The target is 2-amino-4-hydroxy-6-hydroxymethyldihydropteridine pyrophosphokinase from Bacteroidota: MDTHRCLLCMGSNSDGDLHLRHAREALTDAFPGIHFGMLMITDAVGSTYRSPFYNQLAVFSTDLPPEYIHRRCKKIEREEGRSREDKRTGIVKLDIDLLKYDRRILKKEDMKRDYILEGIKGM

The starting binder is an antibody Fv: VH: EVQLVQSGAEVKKPGSSVKVSCKASGYTFTKYIMHWVRQAPGQGLEWIGEIDPKDGFTKYNQKFKDRATLTVDKSTSTAYMELSSLRSEDTAVYYCARSWSWVLLKPQDVWGQGTLVTVSS VL: DIQMTQSPSSVSASVGDRVTITCKASQSVEIVLAWYQQKPGKSPKLLIYKADTLESGVPSRFSDSGSGTDFTLTISSLQPEDFATYFCQQSNSYPLTFGGGTKVEIK

Here is the predicted structure of the unmutated complex.
């Protein structure tokens, strides 16, 4: 079975230390061998969401397809309490995005952001 | 000065194997992906595969998956490409080439001098 | 696999000419397309990547353009040292693939 290297980013602008810790635990259960980068603090992108965001990159290997990874990440977001009510007020308890699957870029705008590029160098 | 220095030319019989070495110097070996690319006489370039020296993770061109083996020796900063079950169409110059991290999709910026492998009966 | 189709396969040109080489990908190549120069008996040399980033020490007469599936390399005023074979390469998906090459020859 072929394996694939993956990059994801998780972020939170509400109790970020707590929510990212819970996310690390859930992601470790979902993707054994996952490696987390340093915690980063940034301003929100655009004007919709509140600053600051706590962000963290992670890399892992899997034989699973991107669709499965996406569904698992969305399940973790929901279990952490992400809601439409929070979204209206600019709150993101947890956001987990698969940025890259092997060489395939899934989130082009994110992959251009300075903090993402700097975080990758620290991995 | 960043350099990739490859082992010398080889003449092989069909059915045998060849192992080409690529010694890296002038940079941190584990920070760059090592690629192997071949070029048959008068032909274009064909990617064989890559290896991450940090953890040994490999990806192969499916064409070579059953015959090519990429390895590294971190203690000597040396990458190796072994190709088995050689055929006459494997006659080519074999290059090693590095690229920065797989995450940033950087192209191969430094190439070895090439190793001619000739397969003839 | 993403196929890279280069044209022309060769071009005869004089010093000072503008030379344009095209590369077509069978699928979108969005982040990195690279161009290499190779002289006889030598290994490839990286010229340009990310569709406009010149490698250090590469003359400014080399430029590229394009996105998605269609890319060009342009040499604005050909010099004697530019007679070589040029390859495009995609690194957006495995396996990494190269164009068939374009030989630039003295007219």
């Amino acid at each position: 079975m072929d394996t694939h290297r993956c990059l994801l980013c998780m972020g939170s602008n509400s109790d970020g230390d707590l929510h990212l810790r819970h996310a690390r635990e859930a992601l470790t259960d979902a993707f054994p061998g996952i490696h987390f980068g340093m915690l980063m603090i940034t301003d929100a992108v655009g004007s919709t969401y509140r600053s600051p965001f706590y962000n963290q990159l992670a890399v892992f290997s899997t034989d699973l397809p991107p669709e499965y990874i996406h569904r698992r990440c969305k399940k973790i977001e929901r279990e952490e309490g992400r809601s439409r009510e929070d979204k209206r007020t600019g709150i993101v308890k947890l956001d987990i995005d698969l940025l890259k699957y092997d060489r395939r870029i899934l989130k082009k705008e994110d992959m251009k952001r300075d903090y993402i590029l700097e975080g990758i160098k620290g991995m | 000065e960043v350099q990739l220095v490859q082992s010398g030319a080889e003449v092989k019989k069909p059915g045998s194997s060849v192992k080409v070495s690529c010694k890296a110097s002038g940079y941190t070996f584990t920070k760059y992906i090592m690629h192997w690319v071949r070029q048959a006489p008068g032909q274009g370039l064909e990617w064989i595969g890559e290896i991450d020296p940090k953890d040994g993770f490999t990806k192969y061109n499916q064409k070579f998956k059953d015959r090519a083996t990429l390895t590294v020796d971190k203690s000597t900063s040396t990458a190796y490409m072994e190709l088995s079950s050689l055929r006459s169409e494997d006659t080519a110059v074999y290059y090693c080439a590095r690229s920065w991290s797989w995450v940033l999709l950087k192209p191969q910026d430094v190439w070895g001098q090439g190793t001619l492998v000739t397969v003839s009966s | 696999d993403i196929q890279m189709t280069q044209s022309p396969s060769s071009v005869s040109a004089s010093v000072g000419d503008r030379v344009t080489i095209t590369c077509k990908a069978s699928q979108s190549v969005e982040i990195v397309l690279a161009w290499y120069q190779q002289k006889p008996g030598k290994s490839p040399k990286l010229l340009i990547y990310k569709a406009d980033t010149l490698e250090s020490g590469v003359p400014s007469r080399f430029s590229d353009s394009g996105s998605g599936t269609d890319f060009t390399l342009t040499i604005s005023s050909l010099q004697p040292e530019d007679f070589a074979t040029y390859f495009c390469q995609q690194s957006n998906s495995y396996p990494l693939t190269f164009g068939g090459g374009t030989k630039v020859e003295i007219k």

The site is rich in basic side chains. It includes target Arg5 and Lys100 on strands, Thr3 and the stretch from Asp102 to Ile105 in loops, and helical residues from Lys108 to Lys121. Binder residues are marked VH or VL, and numbering runs sequentially along each chain. Nothing here has been assayed: all structures and effects on binding are a model's predictions.

## Mutant 1

Problem: VH Phe57, in CDR-H2, rests against target Thr3 and Arg5. What does VH Phe57Glu do to the starting design?

Solution: Computed binding goes down sharply, and the model cannot place the antibody reliably. Although glutamate could pair with arginine, its charge apparently cannot replace the packing of a flat ring.

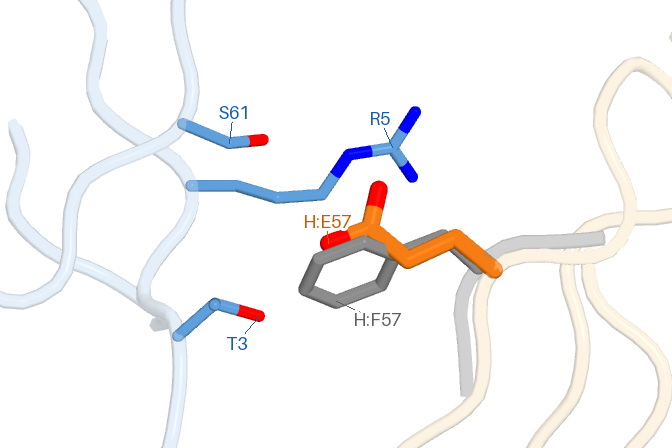
VH Phe57Glu is overlaid on the earlier pose, with the old side chain gray, the new one orange, and target Thr3, Arg5 and Ser61 blue. Only one of the repeated predictions is pictured each time, with dashes for its possible hydrogen bonds; the text follows the consensus of the predictions, so the two can differ.

## Mutant 2

Problem: In CDR-H2, VH Glu50 forms a salt bridge with target Arg103, while VH Asp52 touches and pairs with target Arg5. How do VH Glu50Trp and VH Asp52Trp fare together?

Solution: The pair comes out far behind in the prediction. No dependable pose emerges. Lost charge pairing and added bulk are both plausible causes, and neither edit is isolated.

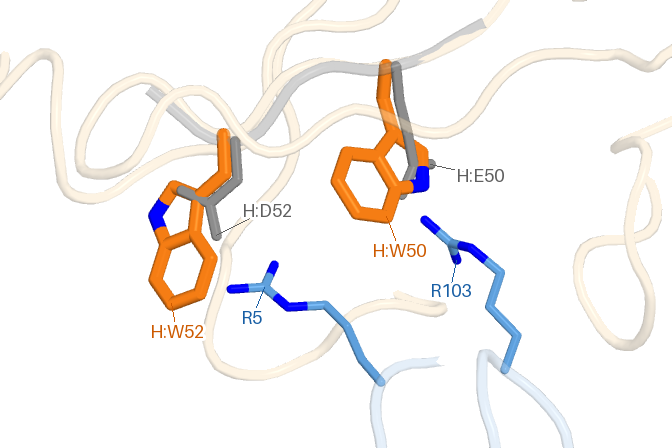
VH Glu50Trp and VH Asp52Trp are overlaid on the earlier pose beside target Arg5 and Arg103.

## Mutant 3

Problem: VH Trp102, in CDR-H3, lies against target Arg5, Cys6, Lys100 and Asp102, and its backbone hydrogen-bonds to that lysine. What follows from VH Trp102Tyr?

Solution: Computed binding is about level, so the start remains the best design so far. Tyrosine keeps the backbone bond but packs only against target Arg5. Elsewhere, VH Asp52 stops packing against target Arg5, as does VL Glu30 against target Lys108. A smaller aromatic ring seems to be enough here.

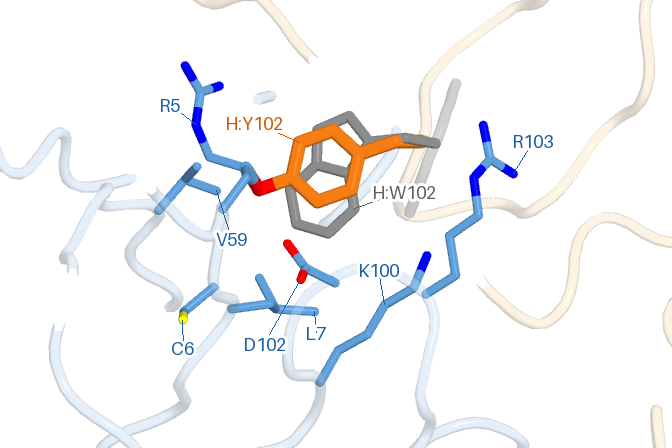
VH Trp102Tyr is shown with target residues including Arg5, Cys6, Lys100 and Asp102.

## Mutant 4

Problem: VH Asp52Gln puts a longer, neutral amide in place of the acid paired with target Arg5. How does binding respond?

Solution: The edit is predicted to weaken binding greatly, and the antibody's placement becomes uncertain. This suggests that the salt bridge matters, though the extra length may also fit poorly.

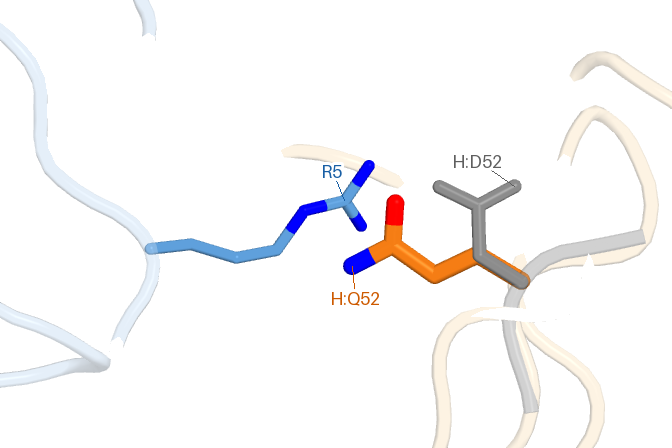
VH Asp52Gln is overlaid on the earlier pose next to target Arg5.

## Mutant 5

Problem: VH Phe57Asn swaps the ring against target Thr3 and Arg5 for a small, uncharged amide. What happens?

Solution: This mutant falls far behind in the prediction, with no trustworthy bound structure. Since a neutral residue suffers as glutamate does, losing the ring is a likelier cause than gaining a charge.

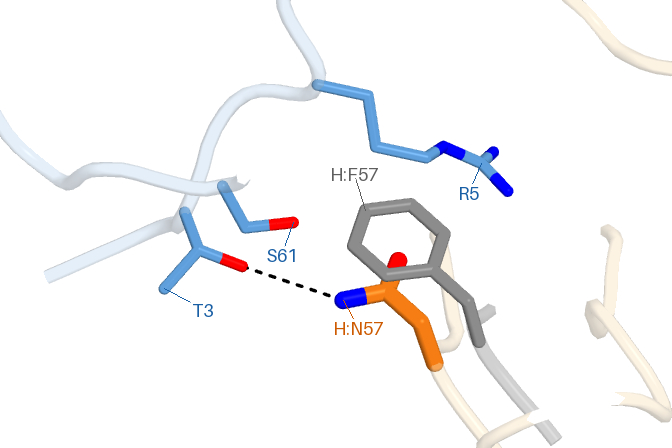
VH Phe57Asn appears with target Thr3, Arg5 and Ser61.

## Mutant 6

Problem: VH Phe57Asp places a short acid where the same ring meets target Thr3 and Arg5. Which way does the prediction move?

Solution: Computed binding goes down steeply, and the pose is unresolved. Shortening the acid apparently does nothing to restore the broad surface that phenylalanine offers the arginine.

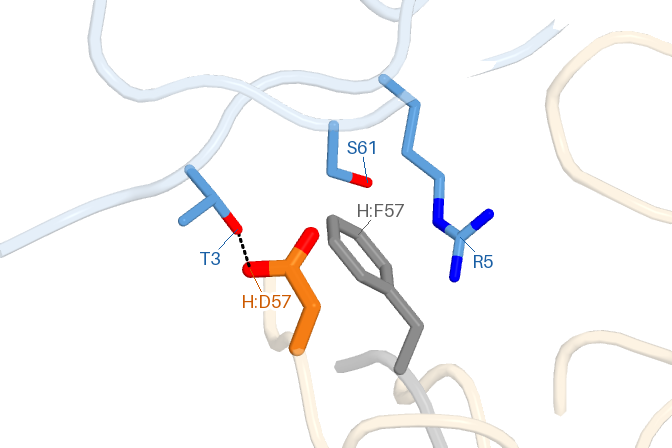
VH Phe57Asp is drawn beside target Thr3, Arg5 and Ser61.

## Mutant 7

Problem: VL Tyr94, in CDR-L3, leans on target Asp102 and Arg103. What is the effect of VL Tyr94Asp?

Solution: It is predicted to weaken binding, and no reliable contacts can be read. Aspartate probably gives up the ring's packing, and it may also be repelled by target Asp102.

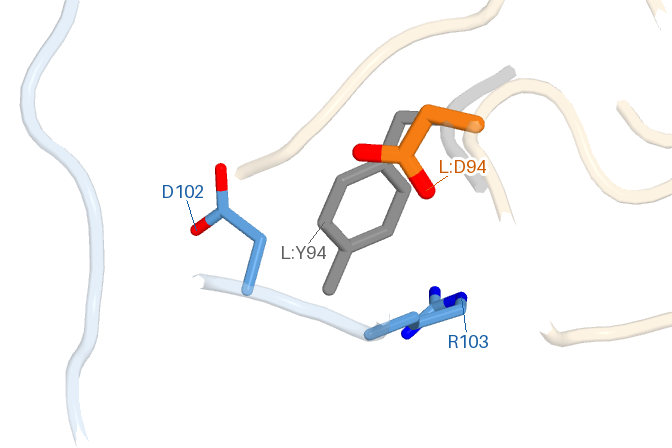
VL Tyr94Asp is shown with target Asp102 and Arg103.

## Mutant 8

Problem: VH Phe57 contacts target Thr3 and Arg5, while VL Glu30, in CDR-L1, lies against target Lys108 in a salt bridge. What do VH Phe57His and VL Glu30Asp do together?

Solution: They come out behind in the prediction, without a settled pose. Histidine is more polar than phenylalanine and aspartate has less reach than glutamate, so either or both could be responsible.

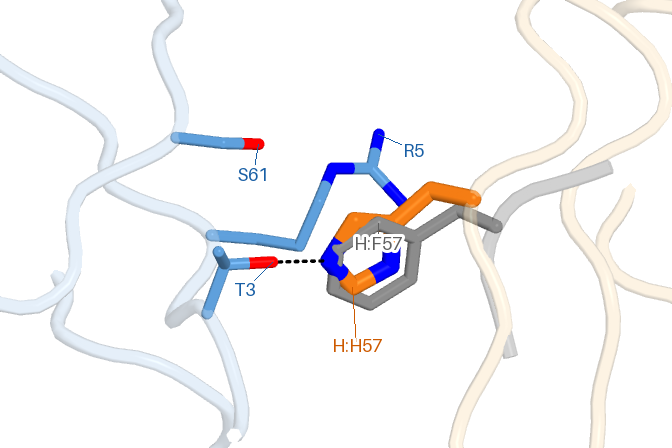
VH Phe57His appears beside target Thr3, Arg5 and Ser61.

## Mutant 9

Problem: VH Trp102Glu puts an acid where the indole meets target Arg5, Cys6, Lys100 and Asp102. How does it fare?

Solution: Computed binding drops a long way, and the model finds no convincing arrangement. Given that tyrosine is tolerated, this position seems to need a ring more than a charge partner for the nearby basic residues.

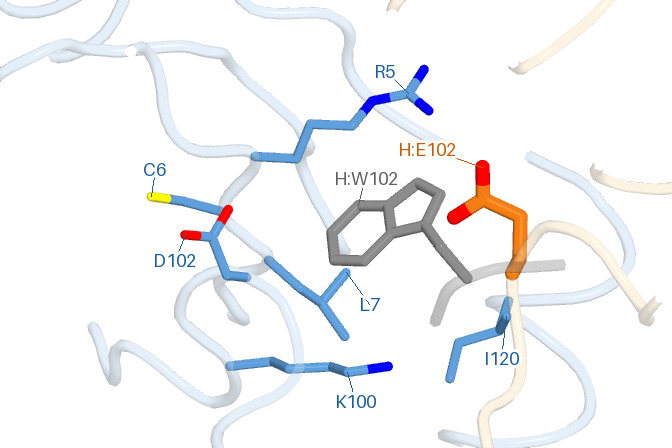
VH Trp102Glu is overlaid on the earlier pose near target Arg5, Cys6, Lys100 and Asp102.

## Mutant 10

Problem: VH Asp52Tyr replaces the acid paired with target Arg5, and VH Trp102Asp replaces the ring against that arginine and its neighbours. What does this exchange do?

Solution: It is predicted to weaken binding severely, leaving the pose in doubt. The edits cannot be separated, but each removes a feature that earlier single edits suggest is important.

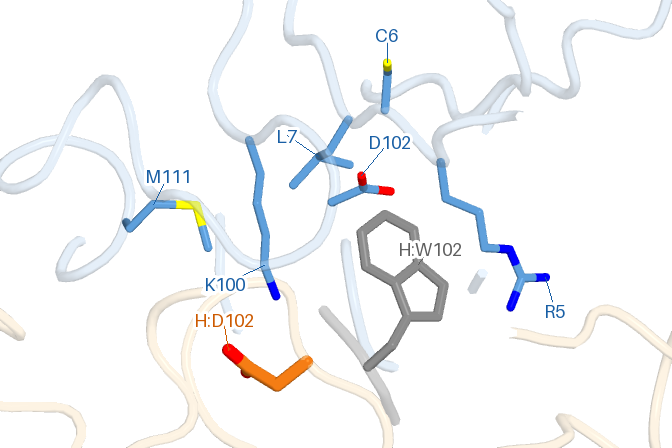
VH Trp102Asp is overlaid on the earlier pose near target Arg5, Cys6, Lys100 and Asp102.

## Mutant 11

Problem: The start is still the best design so far, and its VL Val32, in CDR-L1, has no consistent target contact. What does VL Val32Leu change?

Solution: Computed binding goes up, and the edit is carried forward. Leucine reaches target Ile105, VL Asn92 gains a backbone-to-backbone hydrogen bond with target Arg104, and VL Tyr94 hydrogen-bonds to target Arg103. Meanwhile, VH Trp100 leaves target Lys121, and target Lys100 loses its packing with VH Leu105 and its bond to the VH Trp102 backbone. The longer nonpolar side chain probably seats VL more snugly on the target loop.

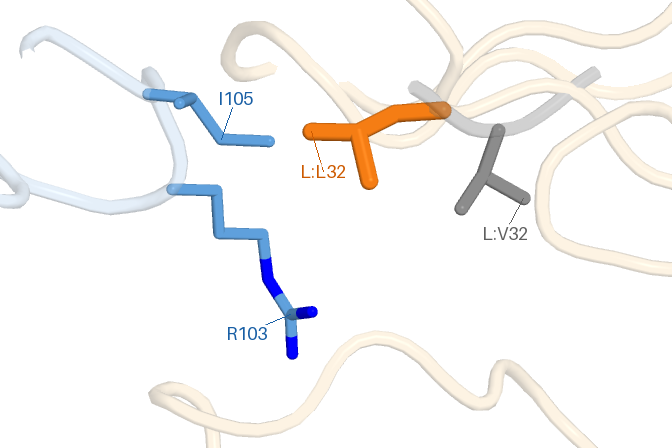
VL Val32Leu is shown with target Arg103 and Ile105.

## Mutant 12

Problem: VL Leu32 now touches target Ile105. How does VL Leu32Asn, similar in size but polar, compare?

Solution: It comes out far behind the best design so far in the prediction, so leucine stays. The bound arrangement is uncertain. Taken with valine, this suggests that the position needs both reach and a nonpolar surface.

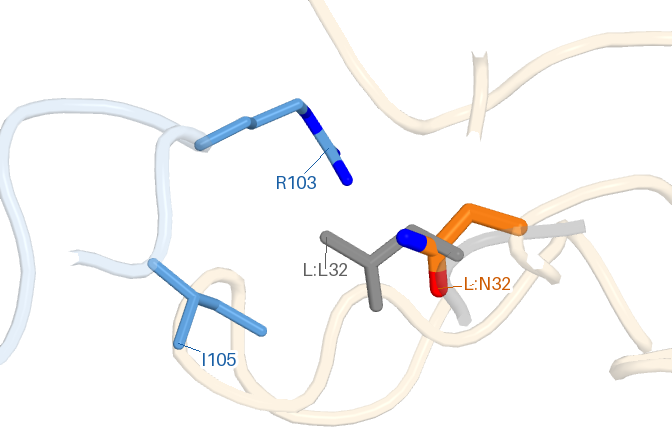
VL Leu32Asn appears with target Arg103 and Ile105.

## Mutant 13

Problem: With VL Leu32 in place, VH Phe57Gln substitutes a long amide for the ring beside target Thr3 and Arg5. What results?

Solution: Computed binding goes down heavily, and the antibody has no well-defined placement. Both acids and both amides fare poorly here, which points to a need for aromatic or hydrophobic packing.

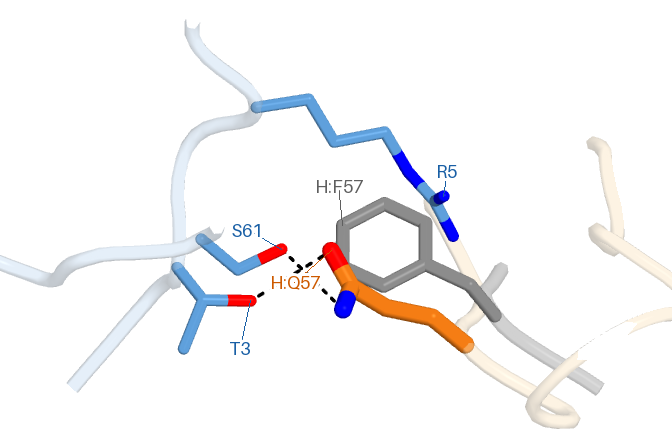
VH Phe57Gln is drawn with target Thr3, Arg5 and Ser61.

## Mutant 14

Problem: VH Trp100, in CDR-H3, touches target Lys121 in the start but has no lasting contact in the best design so far. What does VH Trp100Glu do?

Solution: The edit is predicted to strengthen binding and is kept. Glutamate makes no stable contact either, and VH Asp52 stops packing against target Arg5, so the contacts do not explain the gain. Longer-range attraction to the basic site is one possibility.

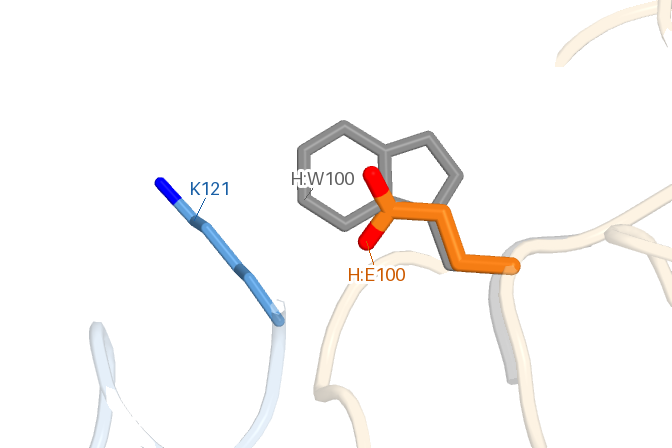
VH Trp100Glu is shown with target Lys121.

## Mutant 15

Problem: VH Leu104, in CDR-H3, rests on target Ile120, and VL Ser93, in CDR-L3, only grazes target Arg104. What comes of VH Leu104Gln with VL Ser93Gln?

Solution: The pair comes out far ahead in the prediction, and both edits are kept. VH Gln104 still touches target Ile120, hydrogen-bonds to that residue's backbone, and uses its own backbone to bond with target Lys100. VL Gln93 lies along target Arg104. Packing also appears between VH Trp102 and target Arg103, VH Leu105 and target Leu117, and VL Ile31 and target Lys112. Glutamine's length and polar tip plausibly suit these spots, but neither edit can be credited alone.

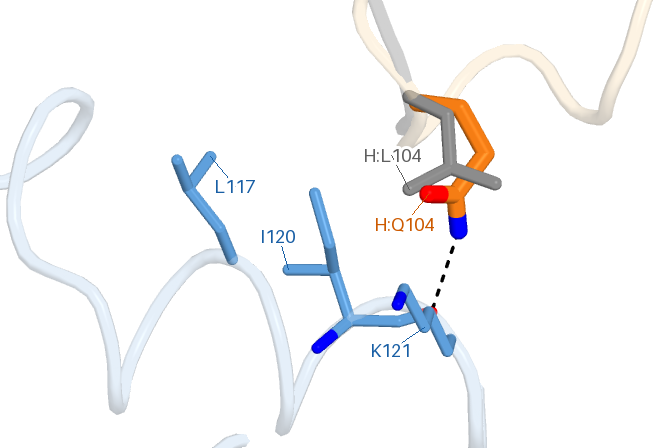
VH Leu104Gln appears with target Leu117, Ile120 and Lys121.

## What the target wants

The best design overall carries VH Trp100Glu, VH Leu104Gln, VL Val32Leu and VL Ser93Gln. It comes out far ahead of the start in the prediction, with a confidently modelled interface.

Its sequence is: VH: EVQLVQSGAEVKKPGSSVKVSCKASGYTFTKYIMHWVRQAPGQGLEWIGEIDPKDGFTKYNQKFKDRATLTVDKSTSTAYMELSSLRSEDTAVYYCARSESWVQLKPQDVWGQGTLVTVSS VL: DIQMTQSPSSVSASVGDRVTITCKASQSVEILLAWYQQKPGKSPKLLIYKADTLESGVPSRFSDSGSGTDFTLTISSLQPEDFATYFCQQSNQYPLTFGGGTKVEIK

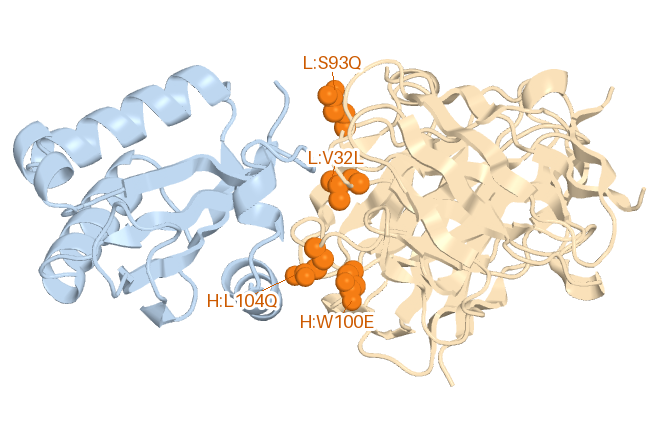
The whole final complex shows the target in pale blue, the binder in pale orange, and side chains that differ from the start as orange spheres.

The predictions favor meeting the target's arginines with both acids and rings. Target Arg5 pairs with VH Asp52 and lies against VH Phe57 and an aromatic residue at VH 102, where tryptophan and tyrosine do about equally well. Target Arg103 pairs with VH Glu50, which is never edited alone, and lies against VL Tyr94.

Around this core, the predictions favor leucine at VL 32 to reach target Ile105, glutamate over tryptophan at VH 100, and glutamines together at VH 104 and VL 93. They disfavor removing the acid at VH 52, putting asparagine at VL 32, or placing an amide at VH 57. They also disfavor trading the rings at VH 57, VH 102 or VL 94 for acids: even on this basic site, added negative charge appears to help only where it displaces no useful packing.